# Nanobody design against a terminase gp17-like domain

Target, a terminase large subunit gp17-like C-terminal domain-containing protein from unclassified Planctomycetota: MMDWLFKSGSETRLVKRYQRLRQIGRQLNNETLPRYLPRSAFETCARKLGLWHRGTLVFDSEDEMGVLMDYCLHDFRPKAGNAVQQYAAEANPDPGSDEYAVLKAMLESFYTVVQVKRVVPGVGIGVADLWAPGCEYLLVDIGFSGSAREGWMLATRILPFAGFVTTSGTGLPVDAGTLKEIQRTILPRHRTDKDGRCQLHGGRQKAADLAAGIIRLCLSRHAMKRIRYVDAPRPPGG

Starting nanobody, numbered sequentially rather than by an antibody scheme: DVQLVESGGGLVQPGGSLRLSCAASESSYGIQMVAWYRQGPGEQRELVAVIFLDRPTFYADSVKGRFTISRDNAKNMVYLLMSNLRPEDTAVYYCNRFRGGPWGQGTQVTVSS

Predicted structure:
């Protein structure tokens, strides 16, 4: 049952909980989890995402660096597990804590394309998961609730919580042409649940390939625009 | 919580150089990614360069080959050496944790003849 908001009191409690969880997630993403990434993770992941050009990382926005970091933390999976798995095993937080809730959501997270179906001002957006037919989420994001419009599509990582989801803090806009290319290129290689029920995706080798495929196609279409915009002469001095 | 403070901006002629400093209030070892950003007049803030604790540096294409980011963990400092400055480099420069906040006041760099 996805009845997330009928009363103003429930909205206030949800937003306050979201804000606490988001603060913890930002600290984990920016300070704690990166410690578990080996040096090789960034080059390996950048190559998979099409961000490695002529021996270096090339970006034109903070969002691209954020997308790379997100992919590294979740989808670079050495034998010891990804960065989230490694930290969660070491920290072993109290099951009643907000840190536990965030780590659990990160462990259950999945990359997908969502479409905005409705806007809930001051709270978030109702989205449909285009890789899990029949699944809709309340995506809590106060800032995005102020600018989002129905029909917009976003490629992002979904962190599931009880009664709502968040993003990992990064995302890529998806237009109709890009979606069509993703569907033609990626879907034959990956399968969704046949029932269309709201079952959350699991983190597997195929999940990392799906994420990379989506990201790579989104970035390649933006790379054409970056080429028109770029006039820098050369790589950094070594 | 570690605080980051920018300094070293100023007025410089085209082709000149400046070195910006980013001072941490305490050990910056726990900060994995420190970035320099800039915001020109009427523009959105943009990422310029990123340095990881012990990893290679990354640069925006517009500054690659002219700017160098570096880190001195013993002094809790991150630097941005800017060479061959152009008028379009005129901006307020900020250092911050990558995707962190809140923002400092920044340091003004003006490239003018």
């Amino acid at each position: 049952m996805m009845d997330w908001l009928f009363k103003s009191g429930s909205e206030t409690r949800l937003v306050k909980r979201y804000q606490r969880l988001r603060q913890i997630g930002r600290q984990l993403n920016n300070e704690t989890l990166p410690r578990y990434l080996p040096r090789s993770a960034f080059e390996t992941c950048a190559r998979k995402l099409g961000l490695w050009h002529r021996g270096t990382l090339v970006f034109d926005s903070e969002d691209e660096m954020g997308v790379l970091m997100d992919y590294c933390l979740h989808d670079f999976r050495p034998k010891a597990g990804n960065a989230v798995q490694q930290y969660a095993a070491e920290a072993n937080p109290d099951p009643g804590s907000d840190e536990y809730a965030v780590l659990k959501a990160m462990l259950e997270s999945f990359y997908t394309v969502v479409q905005v179906k409705r806007v809930v001002p001051g709270v978030g957006i109702g989205v449909a998961d285009l890789w899990a037919p029949g699944c809709e989420y309340l995506l809590v994001d106060i800032g995005f609730s102020g600018s989002a419009r129905e029909g917009w599509m976003l490629a992002t990582r979904i962190l599931p919580f009880a009664g709502f989801v968040t993003t990992s803090g990064t995302g890529l806009p998806v237009d109709a042409g890009t979606l069509k290319e993703i569907q033609r290129t990626i879907l034959p290689r990956h399968r969704t649940d046949k029932d269309g029920r709201c079952q959350l995706h699991g983190g597997r080798q195929k999940a990392a390939d799906l994420a990379a495929g989506i990201i790579r196609l989104c970035l390649s279409r933006h790379a054409m625009k970056r080429i028109r915009y770029v006039d820098a002469p050369r790589p950094p001095g070594g | 919580d570690v605080q980051l403070v920018e300094s070293g901006g100023g007025l410089v002629q085209p082709g000149g150089s400046l070195r910006l400093s980013c001072a941490a209030s305490e050990s910056s070892y726990g900060i994995q990614m420190v970035a320099w950003y800039r915001q020109g007049p009427g523009e959105q803030r943009e990422l310029v360069a990123v340095i990881f604790l012990d990893r290679p540096t990354f640069y925006a294409d517009s500054v690659k080959g002219r700017f160098t980011i570096s880190r001195d963990n013993a002094k809790n400092m991150v630097y941005l050496l800017m060479s061959n400055l152009r008028p379009e480099d005129t901006a307020v420069y900020y250092c911050n944790r990558f995707r962190g906040g809140p923002w400092g006041q920044g340091t003004q760099v003006t490239v003018s003849s």

The target site includes helical residues from R26 to F42 and from E62 to M69, with a strand at L57 to F59. All structures and binding effects here are inferred by computation, not observed. Each candidate mutates the baseline, the best nanobody so far, and is compared with it.

## The CDR2 edge

The first candidate is R55->G, at a CDR2 arginine that only grazes target R39. Computed binding goes up, making this the baseline. G55 has no steady contact, but the pose shifts: binder Q32 gains a backbone hydrogen bond to target E31, and binder M33 meets target N30. Removing a bulky positive charge beside another arginine may let the nanobody settle.

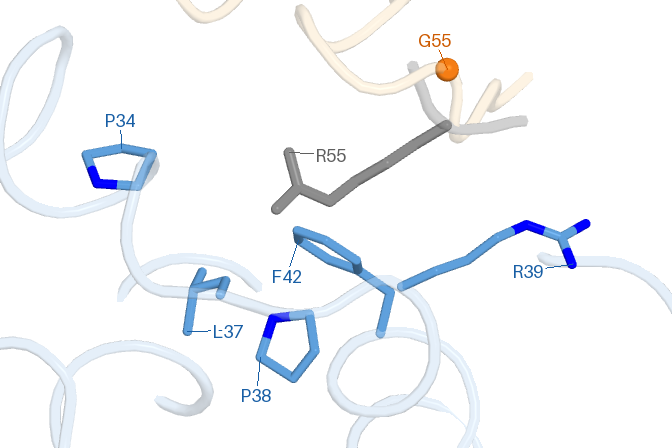
R55->G near target R39 and F42, with the old side chain gray, the new orange and target residues blue. Here and below, any dashes link polar atoms that lie close in one sampled model; a bond that most other predictions lack is treated as absent in the text.

## The loops facing the helices

Q32->K and M33->F change CDR1, where Q32 lies against target E31, P34 and R35, and M33 against N30 and M69. The pair is predicted to be severely damaging and yields no reliable pose. Lysine might repel target R35, or the rigid ring might not fit.

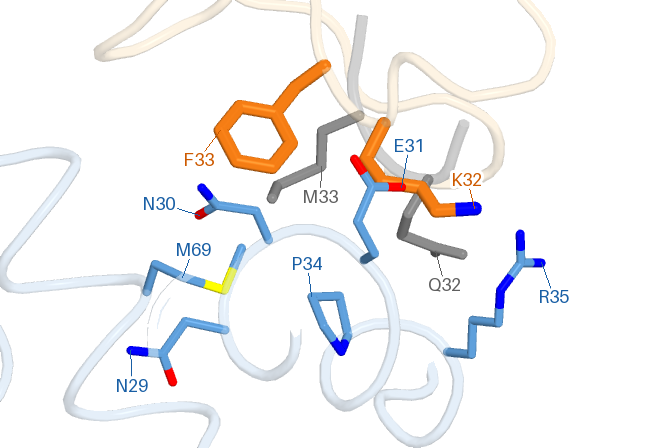
Q32->K and M33->F among target N30, E31, P34, R35 and M69.

Next come F52->L and F98->S. Binder F52 covers target F42, M65 and M69, while F98 rests on E62 and M65. Computed binding goes down sharply, and the placement becomes uncertain. Both mutations shrink the nonpolar cover over target M65, a plausible shared cost.

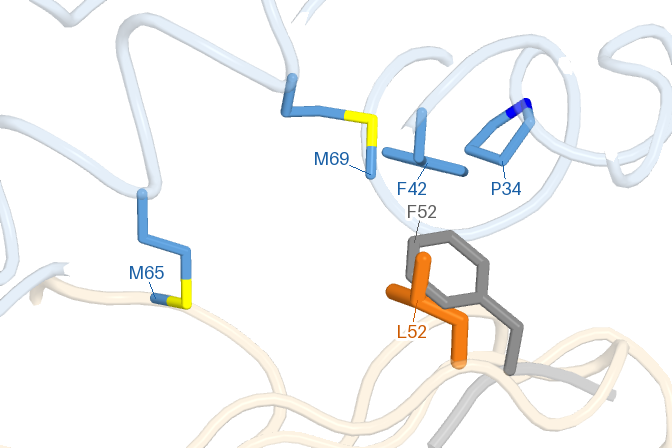
F52->L beside target F42, M65 and M69.

In CDR3, R97->E replaces the salt-bridge partner of target E31, and G100->L adds bulk where there is no steady contact. This candidate is predicted to be very damaging, with no dependable model of the complex. Charge reversal is a likely cause, though the leucine's share is unknown.

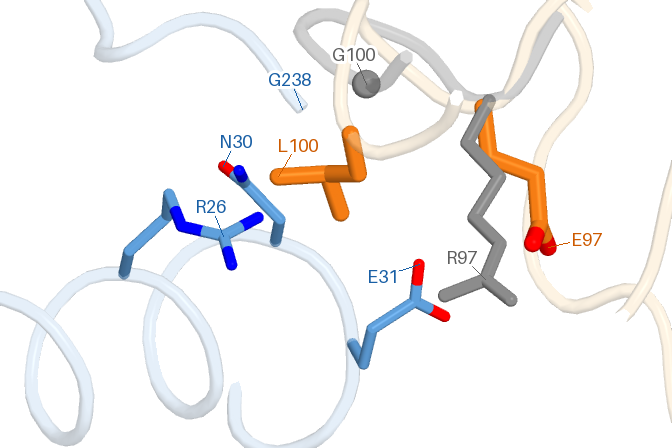
R97->E and G100->L laid onto the baseline pose, near target R26, N30 and E31.

M33->I and F98->Y alter the binder's contacts with target N30 and M69, and with E62 and M65, respectively. They are predicted to be tolerated, without a gain, so the baseline stays. I33 touches target P34 instead. Y98 keeps the ring's packing and adds a hydrogen bond to the backbone of target G66. Both may be near neutral, or their effects may cancel.

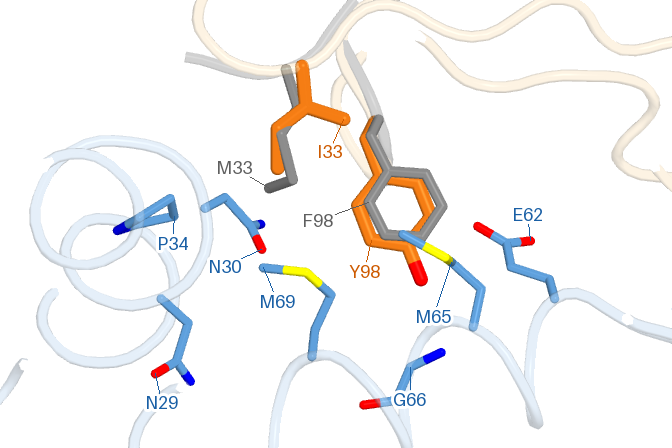
M33->I and F98->Y near target P34, E62, M65 and G66.

R97->E now comes alone, again at the bridge to target E31. Computed binding goes down steeply and no convincing pose remains. This mutation is therefore sufficient for a large predicted loss, probably because an attraction becomes a repulsion between carboxylates.

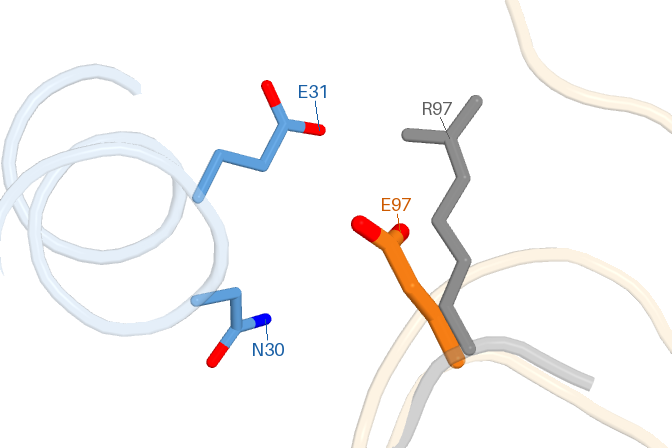
R97->E beside target N30 and E31.

Another candidate combines M33->F, at the contact with target N30 and M69, and P102->A, at a proline that just brushes target G238. The combination is predicted to be highly damaging, leaving the binding mode unresolved. The ring may crowd the site, although losing proline could also loosen CDR3.

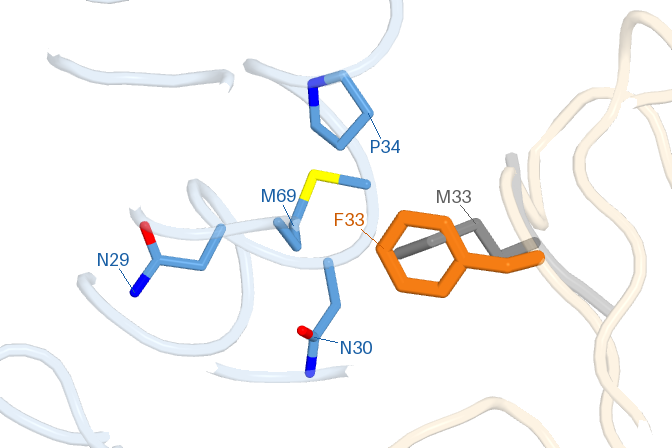
M33->F near target N30, P34 and M69.

M33->P replaces the same methionine, alongside R99->Q, whose arginine only skims target N30, E62, G66, G169 and T170. Computed binding goes far down, without a trustworthy pose. Proline could distort CDR1, while glutamine removes a positive charge near an acidic surface.

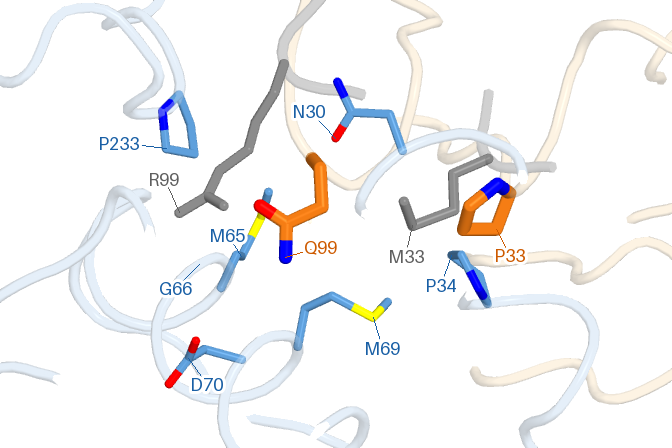
M33->P and R99->Q near target N30, G66, M69 and D70.

M33->F returns, at target N30 and M69, with Y59->L, whose tyrosine lightly touches target L57, V58 and F59. These mutations are predicted to be strongly damaging, and the complex cannot be modelled reliably. F33 has now accompanied large losses with different partners, which suggests a poor fit, though it is never tested alone.

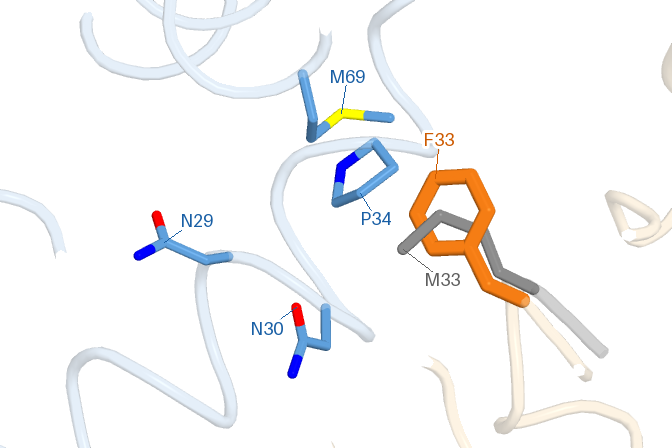
M33->F facing target N29, N30, P34 and M69.

## CDR2 along the strand, and CDR3 at the helices

D54->T changes a binder residue with no steady contact, while F58->A removes a ring lying on target F42, L57, F59 and M65. Computed binding goes up markedly, and both mutations enter the baseline. A58 keeps those neighbors except F42, and T54 makes a backbone hydrogen bond to target R39. Binder Y59 now packs against target T56 and pairs backbone to backbone with L57 and F59. The smaller alanine may let the strands approach, but its effect cannot be separated from the threonine's.

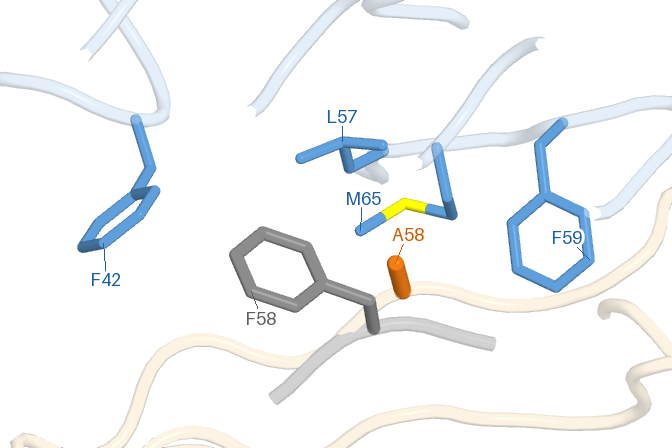
F58->A against target F42, L57, F59 and M65.

P56->G and R99->V follow. In this baseline, binder P56 sits on target R39 and F42, and R99 forms salt bridges with E62 and D63 and a backbone hydrogen bond to R26. The pair is predicted to be very damaging, with no credible pose. Valine cannot keep the bridges, and glycine probably costs both packing and rigidity.

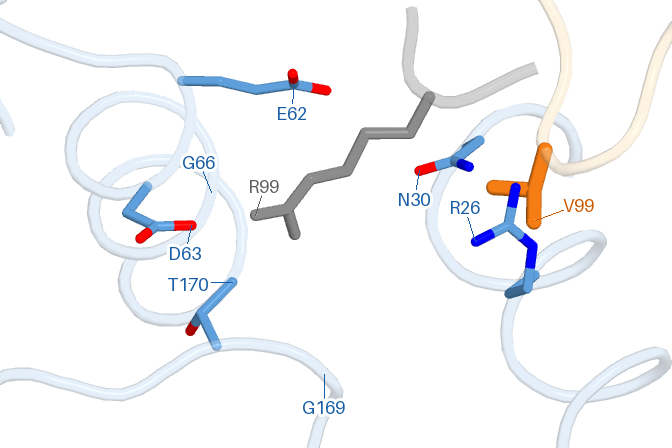
R99->V laid onto the baseline pose, near target R26, E62 and D63.

With M33->L and P56->E, the residues replaced touch target N30 and M69, and R39 and F42, respectively. Computed binding goes down. L33 trades target N30 for P34, while E56 keeps the proline's neighbors without forming a salt bridge to R39. Binder F98 gains target G66, but packing is lost between binder Q32 and target E31, and binder Y59 and target T56. Those losses may explain the decline.

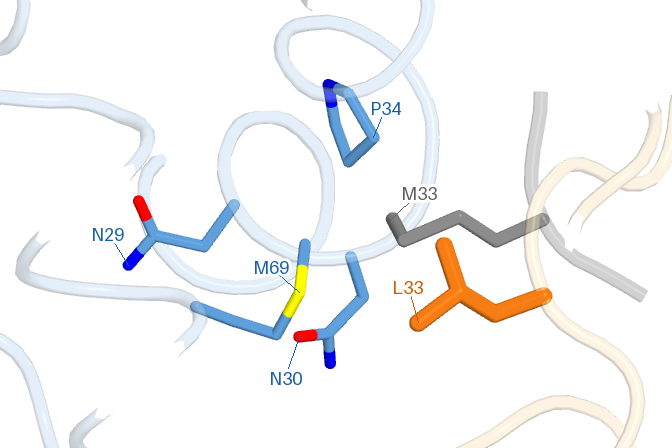
M33->L among target N30, P34 and M69.

Y59->Q replaces the tyrosine that rests on target T56 and pairs with the strand, and G100->R fills a position still lacking steady contact. Together they are predicted to be damaging. Q59 keeps the backbone pairing but loses target T56, and R100 forms a salt bridge with target E31. The new bridge may not repay the lost packing, or the arginine may itself be unhelpful.

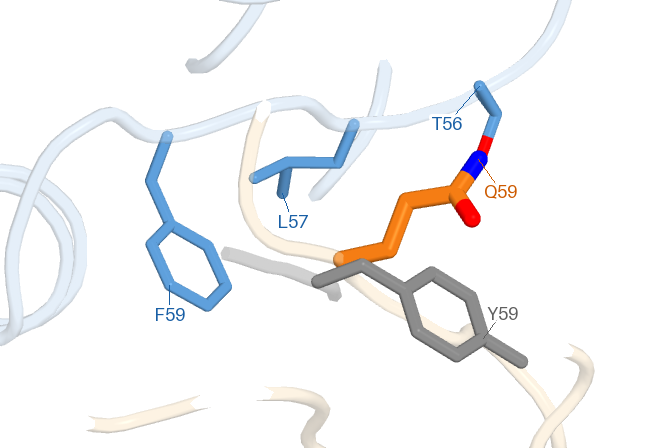
Y59->Q beside target T56, L57 and F59.

T57->P changes a threonine in faint contact with target L57, and G100->I again replaces the uninvolved glycine. This candidate is predicted to be advantageous and becomes the baseline. I100 nestles against target R26, Q27, N30 and E31, presumably using the carbon portions of these polar residues. P57 only grazes target T56 and L57, but binder G55 gains a backbone hydrogen bond to target R39, and binder P56 reaches target W52. Added packing, a stiffer CDR2 or both could account for the gain.

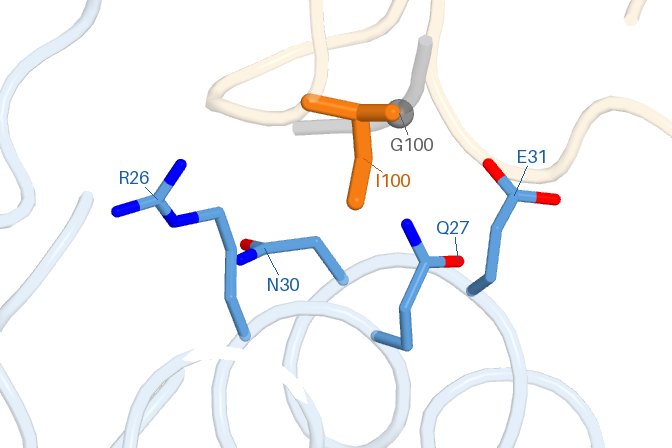
G100->I against target R26, Q27, N30 and E31.

G55->D and Y59->D put acids at the binder's backbone link to target R39 and at its contact with target T56, L57 and F59. Computed binding goes down heavily, with no well-defined pose, and the baseline stands. Aspartate may crowd the turn at 55, and at 59 it replaces ring packing with a charge that is costly to bury.

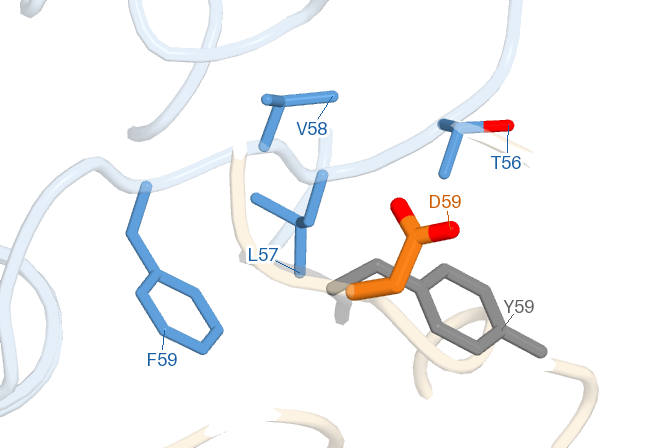
Y59->D laid onto the baseline pose, beside target T56, L57, V58 and F59.

## The whole interface

The best design carries D54->T, R55->G, T57->P, F58->A and G100->I. Its computed binding is far above the start's, and its interface is predicted with confidence.

Final nanobody: DVQLVESGGGLVQPGGSLRLSCAASESSYGIQMVAWYRQGPGEQRELVAVIFLTGPPAYADSVKGRFTISRDNAKNMVYLLMSNLRPEDTAVYYCNRFRIGPWGQGTQVTVSS

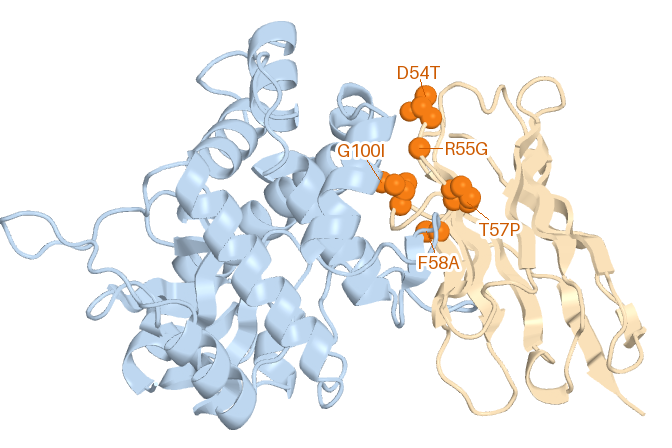
The final complex, with the target pale blue, the binder pale orange and side chains differing from the start as orange spheres.

The predictions favor a CDR2 that fits closely along the target strand: glycine at 55, prolines at 56 and 57, alanine at 58 and tyrosine at 59, with backbone pairing to target L57 and F59. Binder M33, L47, V50 and F52 provide nonpolar cover for the patch formed by target F42, F59, M65 and M69, and framework Y37 hydrogen bonds to target E62.

In CDR3, they favor arginine at 97 facing target E31, arginine at 99 facing E62 and D63, an aromatic ring at 98 and isoleucine at 100. Apart from G55, these preferences come largely from paired mutations or contacts alone. The clearest thing to avoid is an acid at 97. Phenylalanine or proline at 33, smaller residues at 52 and 98, and acids at 55, 56 or 59 also accompany predicted losses.